The surface covered by the binder was largely helical, with charged side chains interspersed among small polar and hydrophobic ones. It belonged to a YtxH domain-containing protein from a Blastocatellia bacterium, and the sequence used may represent a single domain. The binder was a 117-residue nanobody (VHH), numbered sequentially along its chain rather than by an antibody convention.

Target sequence: MCAALTDVTAIDLLKFVSGGLVGSFIGSYLAHRFTLHRDRDGRLRNFRGFLEEWRAIVEQTNTDDIPTQYFEHVRSFRREAERVRGDFRDRSEFSRLVIAIGHMTPEAIRAPGKPSRDILAESIDSFLQFVRNA

Starting nanobody: DVQLVESGGGVVQPGGSLRLSCVASGYTFDIRPKGWYRQAPGKEREKVAHIYSSGSISYADSAKGRFTISRDESKNTVYLQMNSLRPEDTAAYYCRAFDRRAEEFYWGQGTLVTVSS

The two are predicted to dock like this:
Amino acid sequence: MCAALTDVTAIDLLKFVSGGLVGSFIGSYLAHRFTLHRDRDGRLRNFRGFLEEWRAIVEQTNTDDIPTQYFEHVRSFRREAERVRGDFRDRSEFSRLVIAIGHMTPEAIRAPGKPSRDILAESIDSFLQFVRNA
Amino acid sequence: DVQLVESGGGVVQPGGSLRLSCVASGYTFDIRPKGWYRQAPGKEREKVAHIYSSGSISYADSAKGRFTISRDESKNTVYLQMNSLRPEDTAAYYCRAFDRRAEEFYWGQGTLVTVSS
Repeated sequence: MCAALTDVTAIDLLKFVSGGLVGSFIGSYLAHRFTLHRDRDGRLRNFRGFLEEWRAIVEQTNTDDIPTQYFEHVRSFRREAERVRGDFRDRSEFSRLVIAIGHMTPEAIRAPGKPSRDILAESIDSFLQFVRNA
Repeated sequence: DVQLVESGGGVVQPGGSLRLSCVASGYTFDIRPKGWYRQAPGKEREKVAHIYSSGSISYADSAKGRFTISRDESKNTVYLQMNSLRPEDTAAYYCRAFDRRAEEFYWGQGTLVTVSS
């Protein structure tokens, strides 16, 4: 709803403003700002989806049956996080969350008698909440 | 100072019920109660139940069908409703909380549950 109203409003503003020289500069600035916000929203949605998928895999995983997609998420995590690092104001909290999840291996999630799976699940949940509040 | 306050333990006959509560109080915005473990004398501490931030729940096999974990986020409290209690449920029950800042678990002092015939 808001995006649709913003798109219609932006188009109307561009038409109105482009009728004058000052209007051309203001219209270009507003269009650029809208594009930057849209690109950020896309990156955050992709990262949220990555975390949500990993969280579901962790929830369904037991010590004897680790899906291939778990390994894919482990390998991809740092790259996916780096793509969105600049989208967060609290860079120290972002870095802390990245470190807290760390590089998890199949041995870590399989460790008998240790709460490695619970720690990973809670850490992903914390990161999802942090992303939602961005 | 972190204060995990456990309550609801006691002595109950077989088949009875108890409800445990664990609240985190004081200024410790990063500490969240998440679940319950128990330890009988001479045994290792074992998971009973955990409720994740997502809302998903994990129970030990010994607890399924008899115990229910729940939470009240507005009071920073987690509960364990224990029904159909058996003598083998006798143990010290520990609240486990997640410290978001340290990314690790924090333990309460425990509350005793005794089921005796």

All structures and binding effects described here were computed, and experiments would be needed to confirm them. Each mutant was compared with the reference, meaning the best design up to that point. The first reference was the starting nanobody, which could not be placed on the target with confidence.

## Mutant 1: R101E

R101E, in CDR3, was predicted to weaken binding. The replacement exchanged a positive side chain for a negative one, but neither version of the nanobody had a reliable pose, so no particular contact could account for the result. Arg101 was retained.

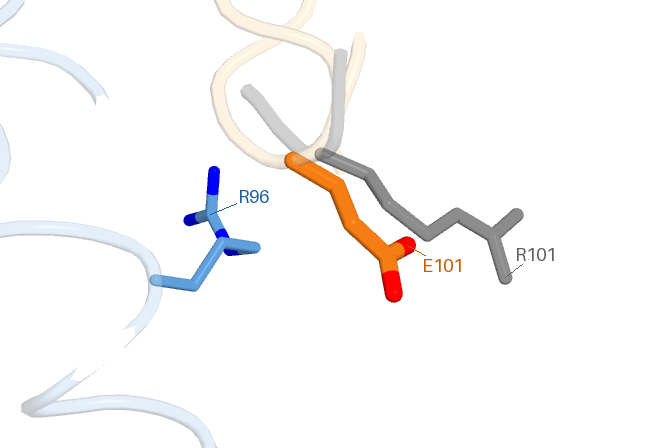
R101E near target Arg96, with the old side chain in gray, the new one in orange and the target in blue, as in the other close-ups. These views use one predicted model apiece and draw its polar contacts as dashes; only those that persist from model to model count as bonds in the text.

## Mutant 2: S53L

The CDR2 replacement S53L was predicted to strengthen binding. Whereas the serine version had no dependable pose, Leu53 packed against target Asp125 and Ser126, and its backbone formed a hydrogen bond with target Glu122. Even polar residues offer carbon atoms for packing, and the larger, nonpolar leucine probably helped to seat the loop against them. This mutant became the reference.

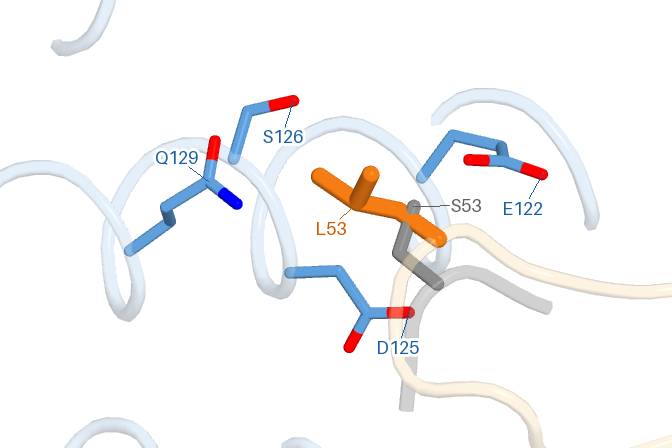
S53L with target Glu122, Asp125, Ser126 and Gln129.

## Mutant 3: I51Y

With I51Y, also in CDR2, the nanobody was predicted to bind worse. Both isoleucine and tyrosine only grazed target Glu122, so the contacts did not explain the difference. The aromatic ring may have disturbed the nanobody's own packing at the base of the loop. Ile51 stayed.

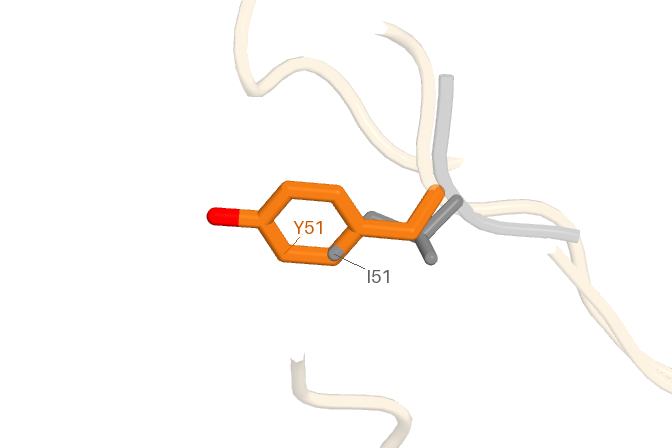
I51Y, with no target residue near enough to be drawn.

## Mutant 4: F105Y

F105Y, in CDR3, was predicted to weaken binding greatly. Phe105 had rested against target Pro115, Asp118 and Ile119, whereas the mutant could not be positioned reliably. Tyrosine differs only by a hydroxyl group, which may have been hard to accommodate on this partly hydrophobic patch. The phenylalanine was kept.

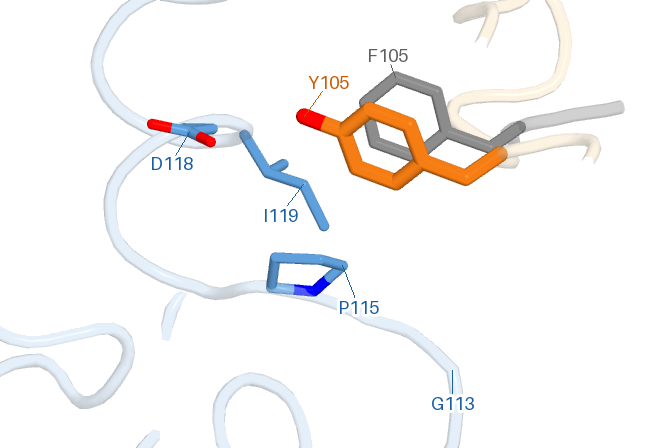
F105Y with target Gly113, Pro115, Asp118 and Ile119.

## Mutant 5: R100K

Predicted binding was essentially unchanged by R100K in CDR3. Arg100 had formed a salt bridge with target Glu93 and a backbone hydrogen bond with target Arg96, whose positive charge lay close to its own. Lysine lost the salt bridge but preserved both the backbone bond and the proximity of like charges. The bridge therefore seemed to contribute little, and the reference kept its arginine.

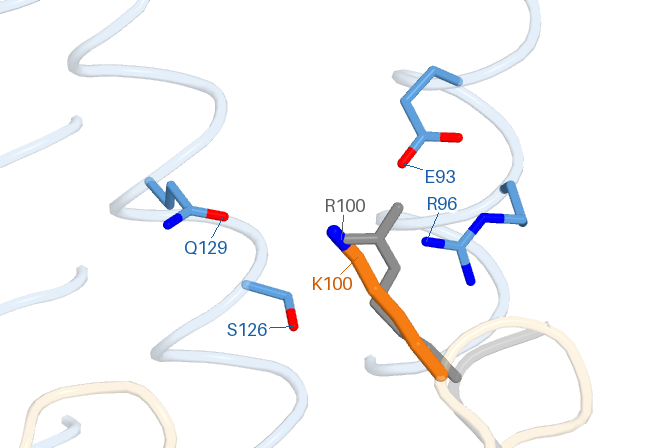
R100K with target Glu93, Arg96, Ser126 and Gln129.

## Mutant 6: H50Y

The CDR2 mutant H50Y was predicted to bind much worse. His50 had been hydrogen-bonded to target Glu122, and with tyrosine the model no longer gave a trustworthy arrangement of the complex. Tyrosine can also donate a hydrogen bond, so its greater length was a plausible source of the difficulty. His50 remained in place.

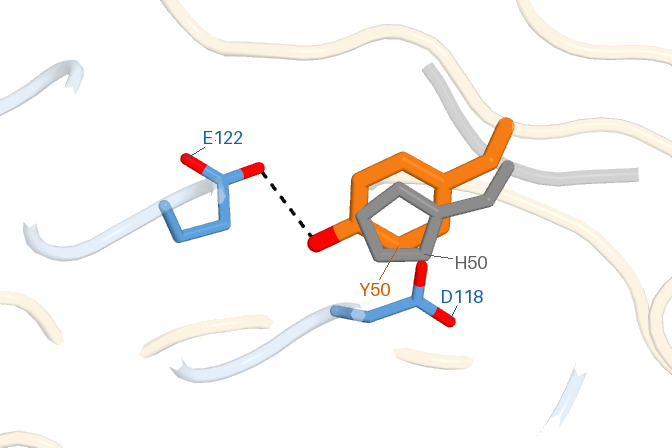
H50Y with target Asp118 and Glu122.

## Mutant 7: L53F

Replacing the CDR2 leucine in L53F was predicted to weaken binding sharply. Leu53 had packed on target Asp125 and Ser126 while its backbone bonded to Glu122, but the phenylalanine version had no well-defined pose. Both side chains are hydrophobic, which suggested that shape mattered and that a broad, rigid ring fitted less well than a branched aliphatic group. Leucine was retained.

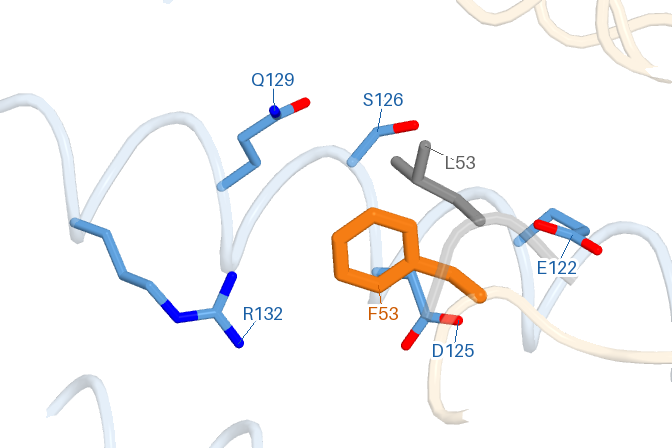
L53F with target Glu122, Asp125, Ser126, Gln129 and Arg132.

## Mutant 8: Y52I

A large loss of binding was predicted for Y52I in CDR2. Tyr52 had lain across target Asp118, Ala121 and Glu122 and formed a hydrogen bond with Asp118. With isoleucine, the placement of the nanobody became uncertain. This shorter side chain offers neither a flat ring nor a hydroxyl, and either absence could have mattered. Tyr52 was kept.

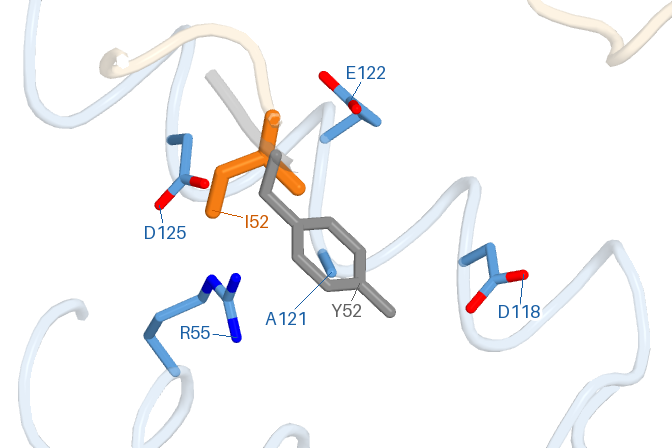
Y52I with target Arg55, Asp118, Ala121, Glu122 and Asp125.

## Mutant 9: F98I

The nanobody carrying F98I in CDR3 was predicted to bind worse. Phe98 had packed against target Ile119 and Glu122, whereas isoleucine made only marginal contact with Glu122.

Elsewhere in the binder, Tyr37 gained a hydrogen bond to target Asp118, His50 packed against the same aspartate, and the binder's Arg96 met target Pro115 while Phe105 lost contact with it. These adjustments apparently did not make up for the poorer packing at position 98, and the reference was unchanged.

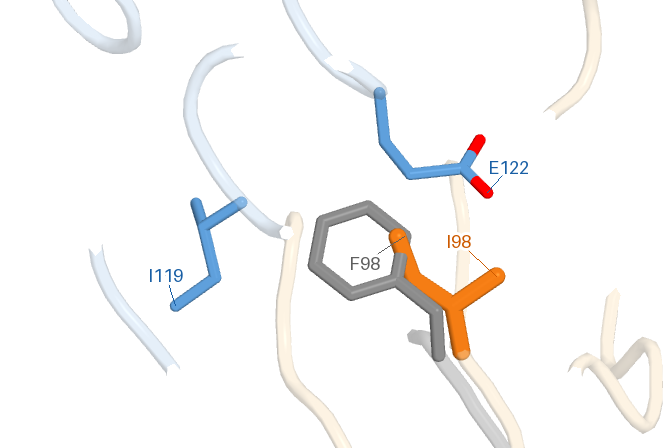
F98I with target Ile119 and Glu122.

## Mutant 10: Y52K

Y52K, in CDR2, was predicted to weaken binding severely. In place of the tyrosine's hydrogen bond to target Asp118 and its packing on Asp118, Ala121 and Glu122, there was no credible pose at all. A positive charge might seem suited to these acidic neighbours, but lysine did not substitute for tyrosine. Together with Y52I, this suggested a need for the ring, its hydroxyl or both, and Tyr52 stayed.

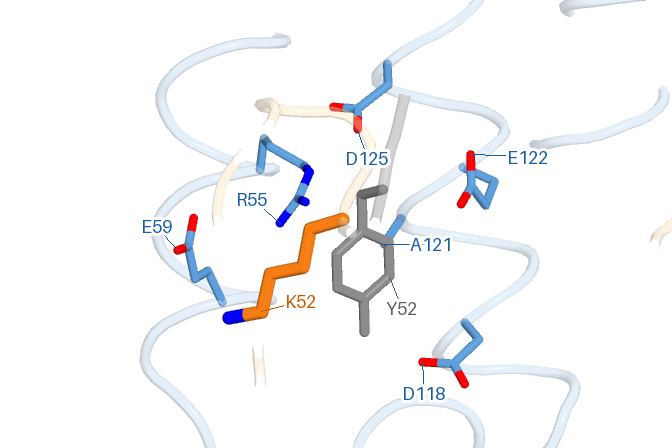
Y52K laid onto the earlier design's pose, with target Arg55, Glu59, Asp118, Ala121, Glu122 and Asp125.

## Mutant 11: S54L

The CDR2 mutant S54L was predicted to bind much better. Ser54 had been hydrogen-bonded to target Asp125 through both its backbone and its side chain. Leucine gave up the side-chain bond, kept the backbone one, and packed against Asp125 and Leu128 of the target.

Covering this nonpolar surface was probably worth more than the serine's hydrogen bond, for which water can compete. The design carrying S53L/S54L became the reference.

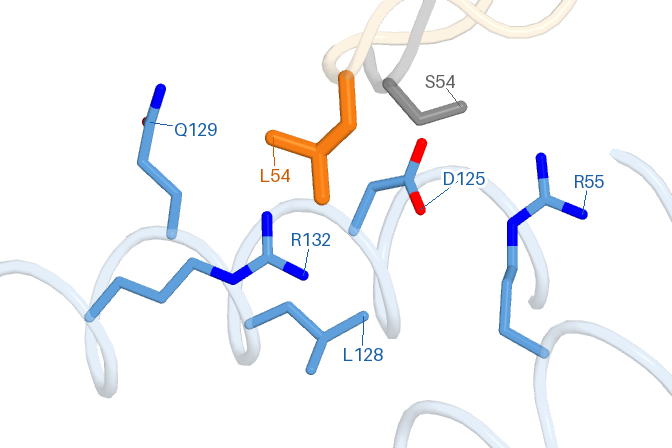
S54L with target Arg55, Asp125, Leu128, Gln129 and Arg132.

## Mutant 12: H50Y

In the S53L/S54L background, H50Y was predicted to weaken binding substantially. This time the mutant had a pose, in which Tyr50 kept the histidine's hydrogen bond to target Glu122 and added packing against Asp118 and Glu122.

However, binder Lys34 no longer packed on Glu122, and the backbone of binder Arg100 lost its bond to target Arg96. The larger ring seemed to gain its own contacts at the expense of others, and His50 was retained.

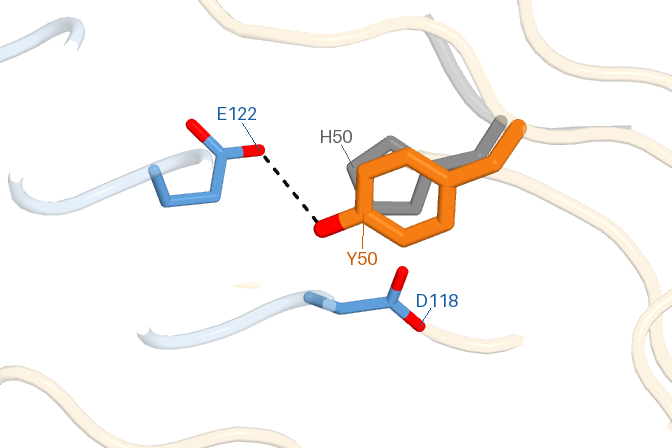
H50Y in the S53L/S54L background, with target Asp118 and Glu122.

## Mutant 13: F105Y

When F105Y was made in the same background, the mutant was predicted to bind far worse. In this reference Phe105 packed against target Asp118 and Ile119, while tyrosine maintained only the Ile119 contact. As in the earlier mutant, the added hydroxyl appeared to suit the site poorly, perhaps because it shifted the ring or was costly to remove from water. Phe105 stayed.

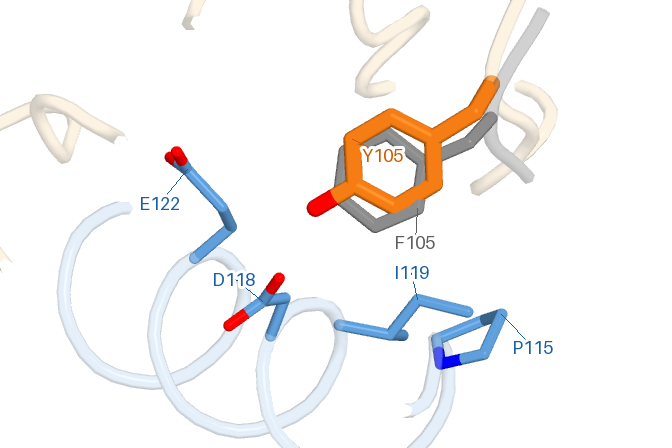
F105Y in the S53L/S54L background, with target Pro115, Asp118, Ile119 and Glu122.

## Mutant 14: L54R

For L54R in CDR2, the prediction was a pronounced weakening of binding. Arginine preserved the leucine's backbone bond and packing with target Asp125, and it formed salt bridges with target Glu52 and Asp125. It also left target Leu128 and lay against target Arg55, bringing like charges together.

The salt bridges seemingly could not offset that repulsion and the lost hydrophobic contact. Serine had likewise lacked the Leu128 contact, which supported its importance. Leu54 was kept.

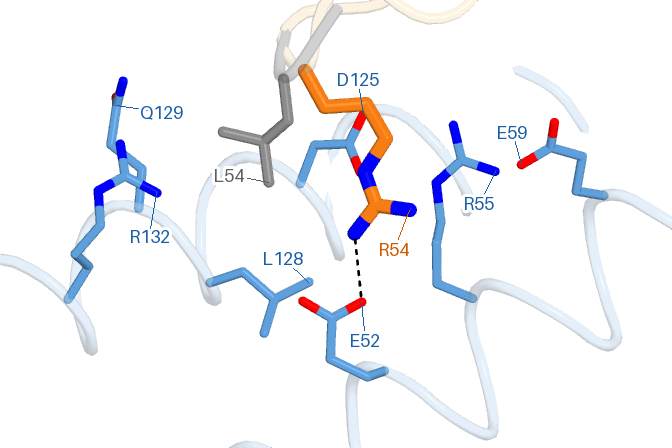
L54R with target Glu52, Arg55, Glu59, Asp125, Leu128, Gln129 and Arg132.

## Mutant 15: F98L

The CDR3 mutant F98L was predicted to bind about as well as the reference. Leucine lost the phenylalanine's contact with target Ile119 but still packed against Glu122. Isoleucine, tested in an earlier background, had hardly reached that glutamate. Packing on Glu122 thus seemed more important here than aromatic character or contact with Ile119. With no clear gain, Phe98 remained.

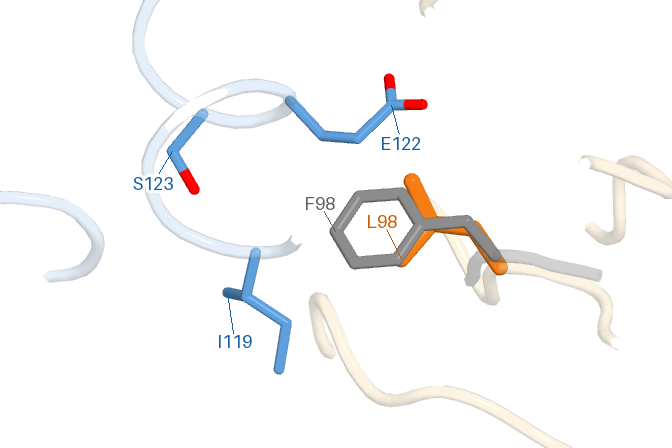
F98L with target Ile119, Glu122 and Ser123.

## Mutant 16: L53S

Restoring the original CDR2 serine with L53S was predicted to weaken binding considerably. In this reference, Leu53 packed against target Asp125, Ser126 and Gln129, and its backbone bonded to Glu122. Serine formed a hydrogen bond with Glu122 but supplied none of that packing. Leu54 thus did not appear to make its neighbour dispensable, and both leucines were carried forward.

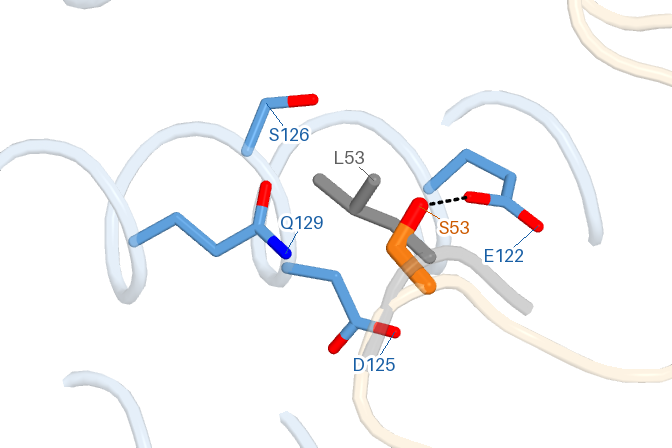
L53S with target Glu122, Asp125, Ser126 and Gln129.

## Mutant 17: K34Y

With K34Y in CDR1, the nanobody was predicted to bind much worse. Lys34 had packed against target Glu122 and formed a salt bridge with it, whereas tyrosine packed on Asp118 instead.

Binder Arg32 took up a salt bridge with Glu122, but His50 lost its hydrogen bond to that residue, and framework Lys47 lost its salt bridge with target Asp118. Substituting a bulky neutral ring for a positive charge probably disrupted the polar network around these acidic residues. The lysine was retained.

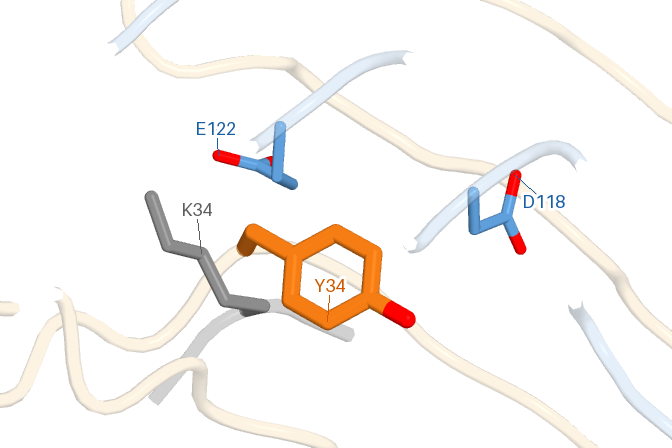
K34Y with target Asp118 and Glu122.

## Mutant 18: F105D

F105D, in CDR3, was predicted to weaken binding strongly. The phenylalanine's packing against target Asp118 and Ile119 disappeared, and aspartate made no persistent contact with the target, although binder Arg96 gained packing on target Pro115. A short, negative side chain was presumably ill suited both to covering Ile119 and to approaching Asp118. The reference kept Phe105.

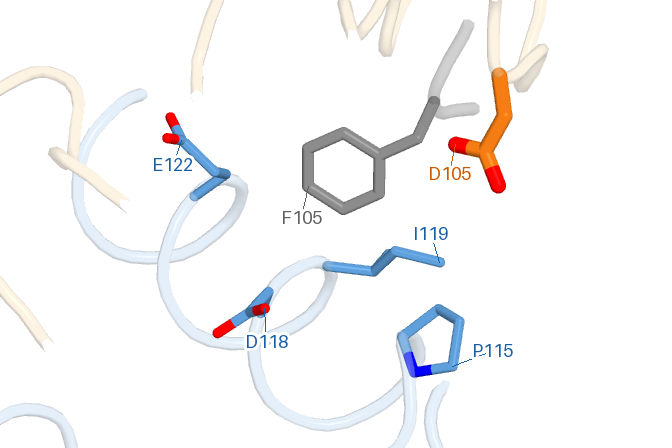
F105D with target Pro115, Asp118, Ile119 and Glu122.

## The resulting design and its interface

The best design overall carried S53L/S54L. It was predicted to bind far better than the starting nanobody, and its interface was modelled with moderate confidence.

Final nanobody: DVQLVESGGGVVQPGGSLRLSCVASGYTFDIRPKGWYRQAPGKEREKVAHIYLLGSISYADSAKGRFTISRDESKNTVYLQMNSLRPEDTAAYYCRAFDRRAEEFYWGQGTLVTVSS

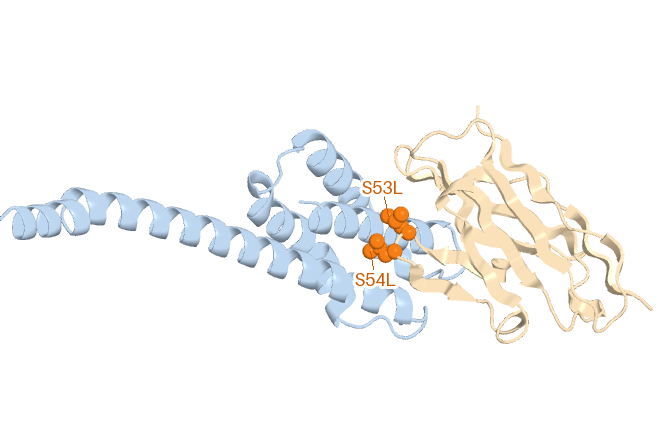
The whole final complex, with the target in pale blue, the binder in pale orange and the side chains that differ from the start as orange spheres.

The predictions favored a binder that combined polar contacts to target Asp118 and Glu122 with close packing along the same helix. Binder Lys34 and His50 engaged Glu122, while Tyr52 hydrogen-bonded to Asp118 and covered Ala121 and Glu122. A positive side chain at position 34, a compact hydrogen-bonding one at 50 and tyrosine at 52 were preferred. Binder Lys47 and Arg96 also formed salt bridges with Asp118, Ser56 bonded to target Arg55, and Glu103 paired with target Arg96, but these positions were never varied.

On either side of this polar centre, the predictions favored nonpolar side chains of the appropriate shape. Leucine suited binder position 53, against target Asp125, Ser126 and Gln129, and position 54, against Asp125 and Leu128. Phenylalanine suited position 105, over target Asp118 and Ile119. Position 98 accepted phenylalanine or leucine, each of which packed on Glu122, and position 100 tolerated arginine or lysine.

The computed results argued against tyrosine at binder positions 34, 50, 51 and 105, isoleucine at 52 and 98, phenylalanine at 53, and a return to serine at 53 or 54. They also disfavored negative charge at 101 and 105, and positive charge at 52 and 54 despite the acidic target residues nearby. On this surface, an added salt bridge or contact was not predicted to help when it came at the cost of well-fitted packing.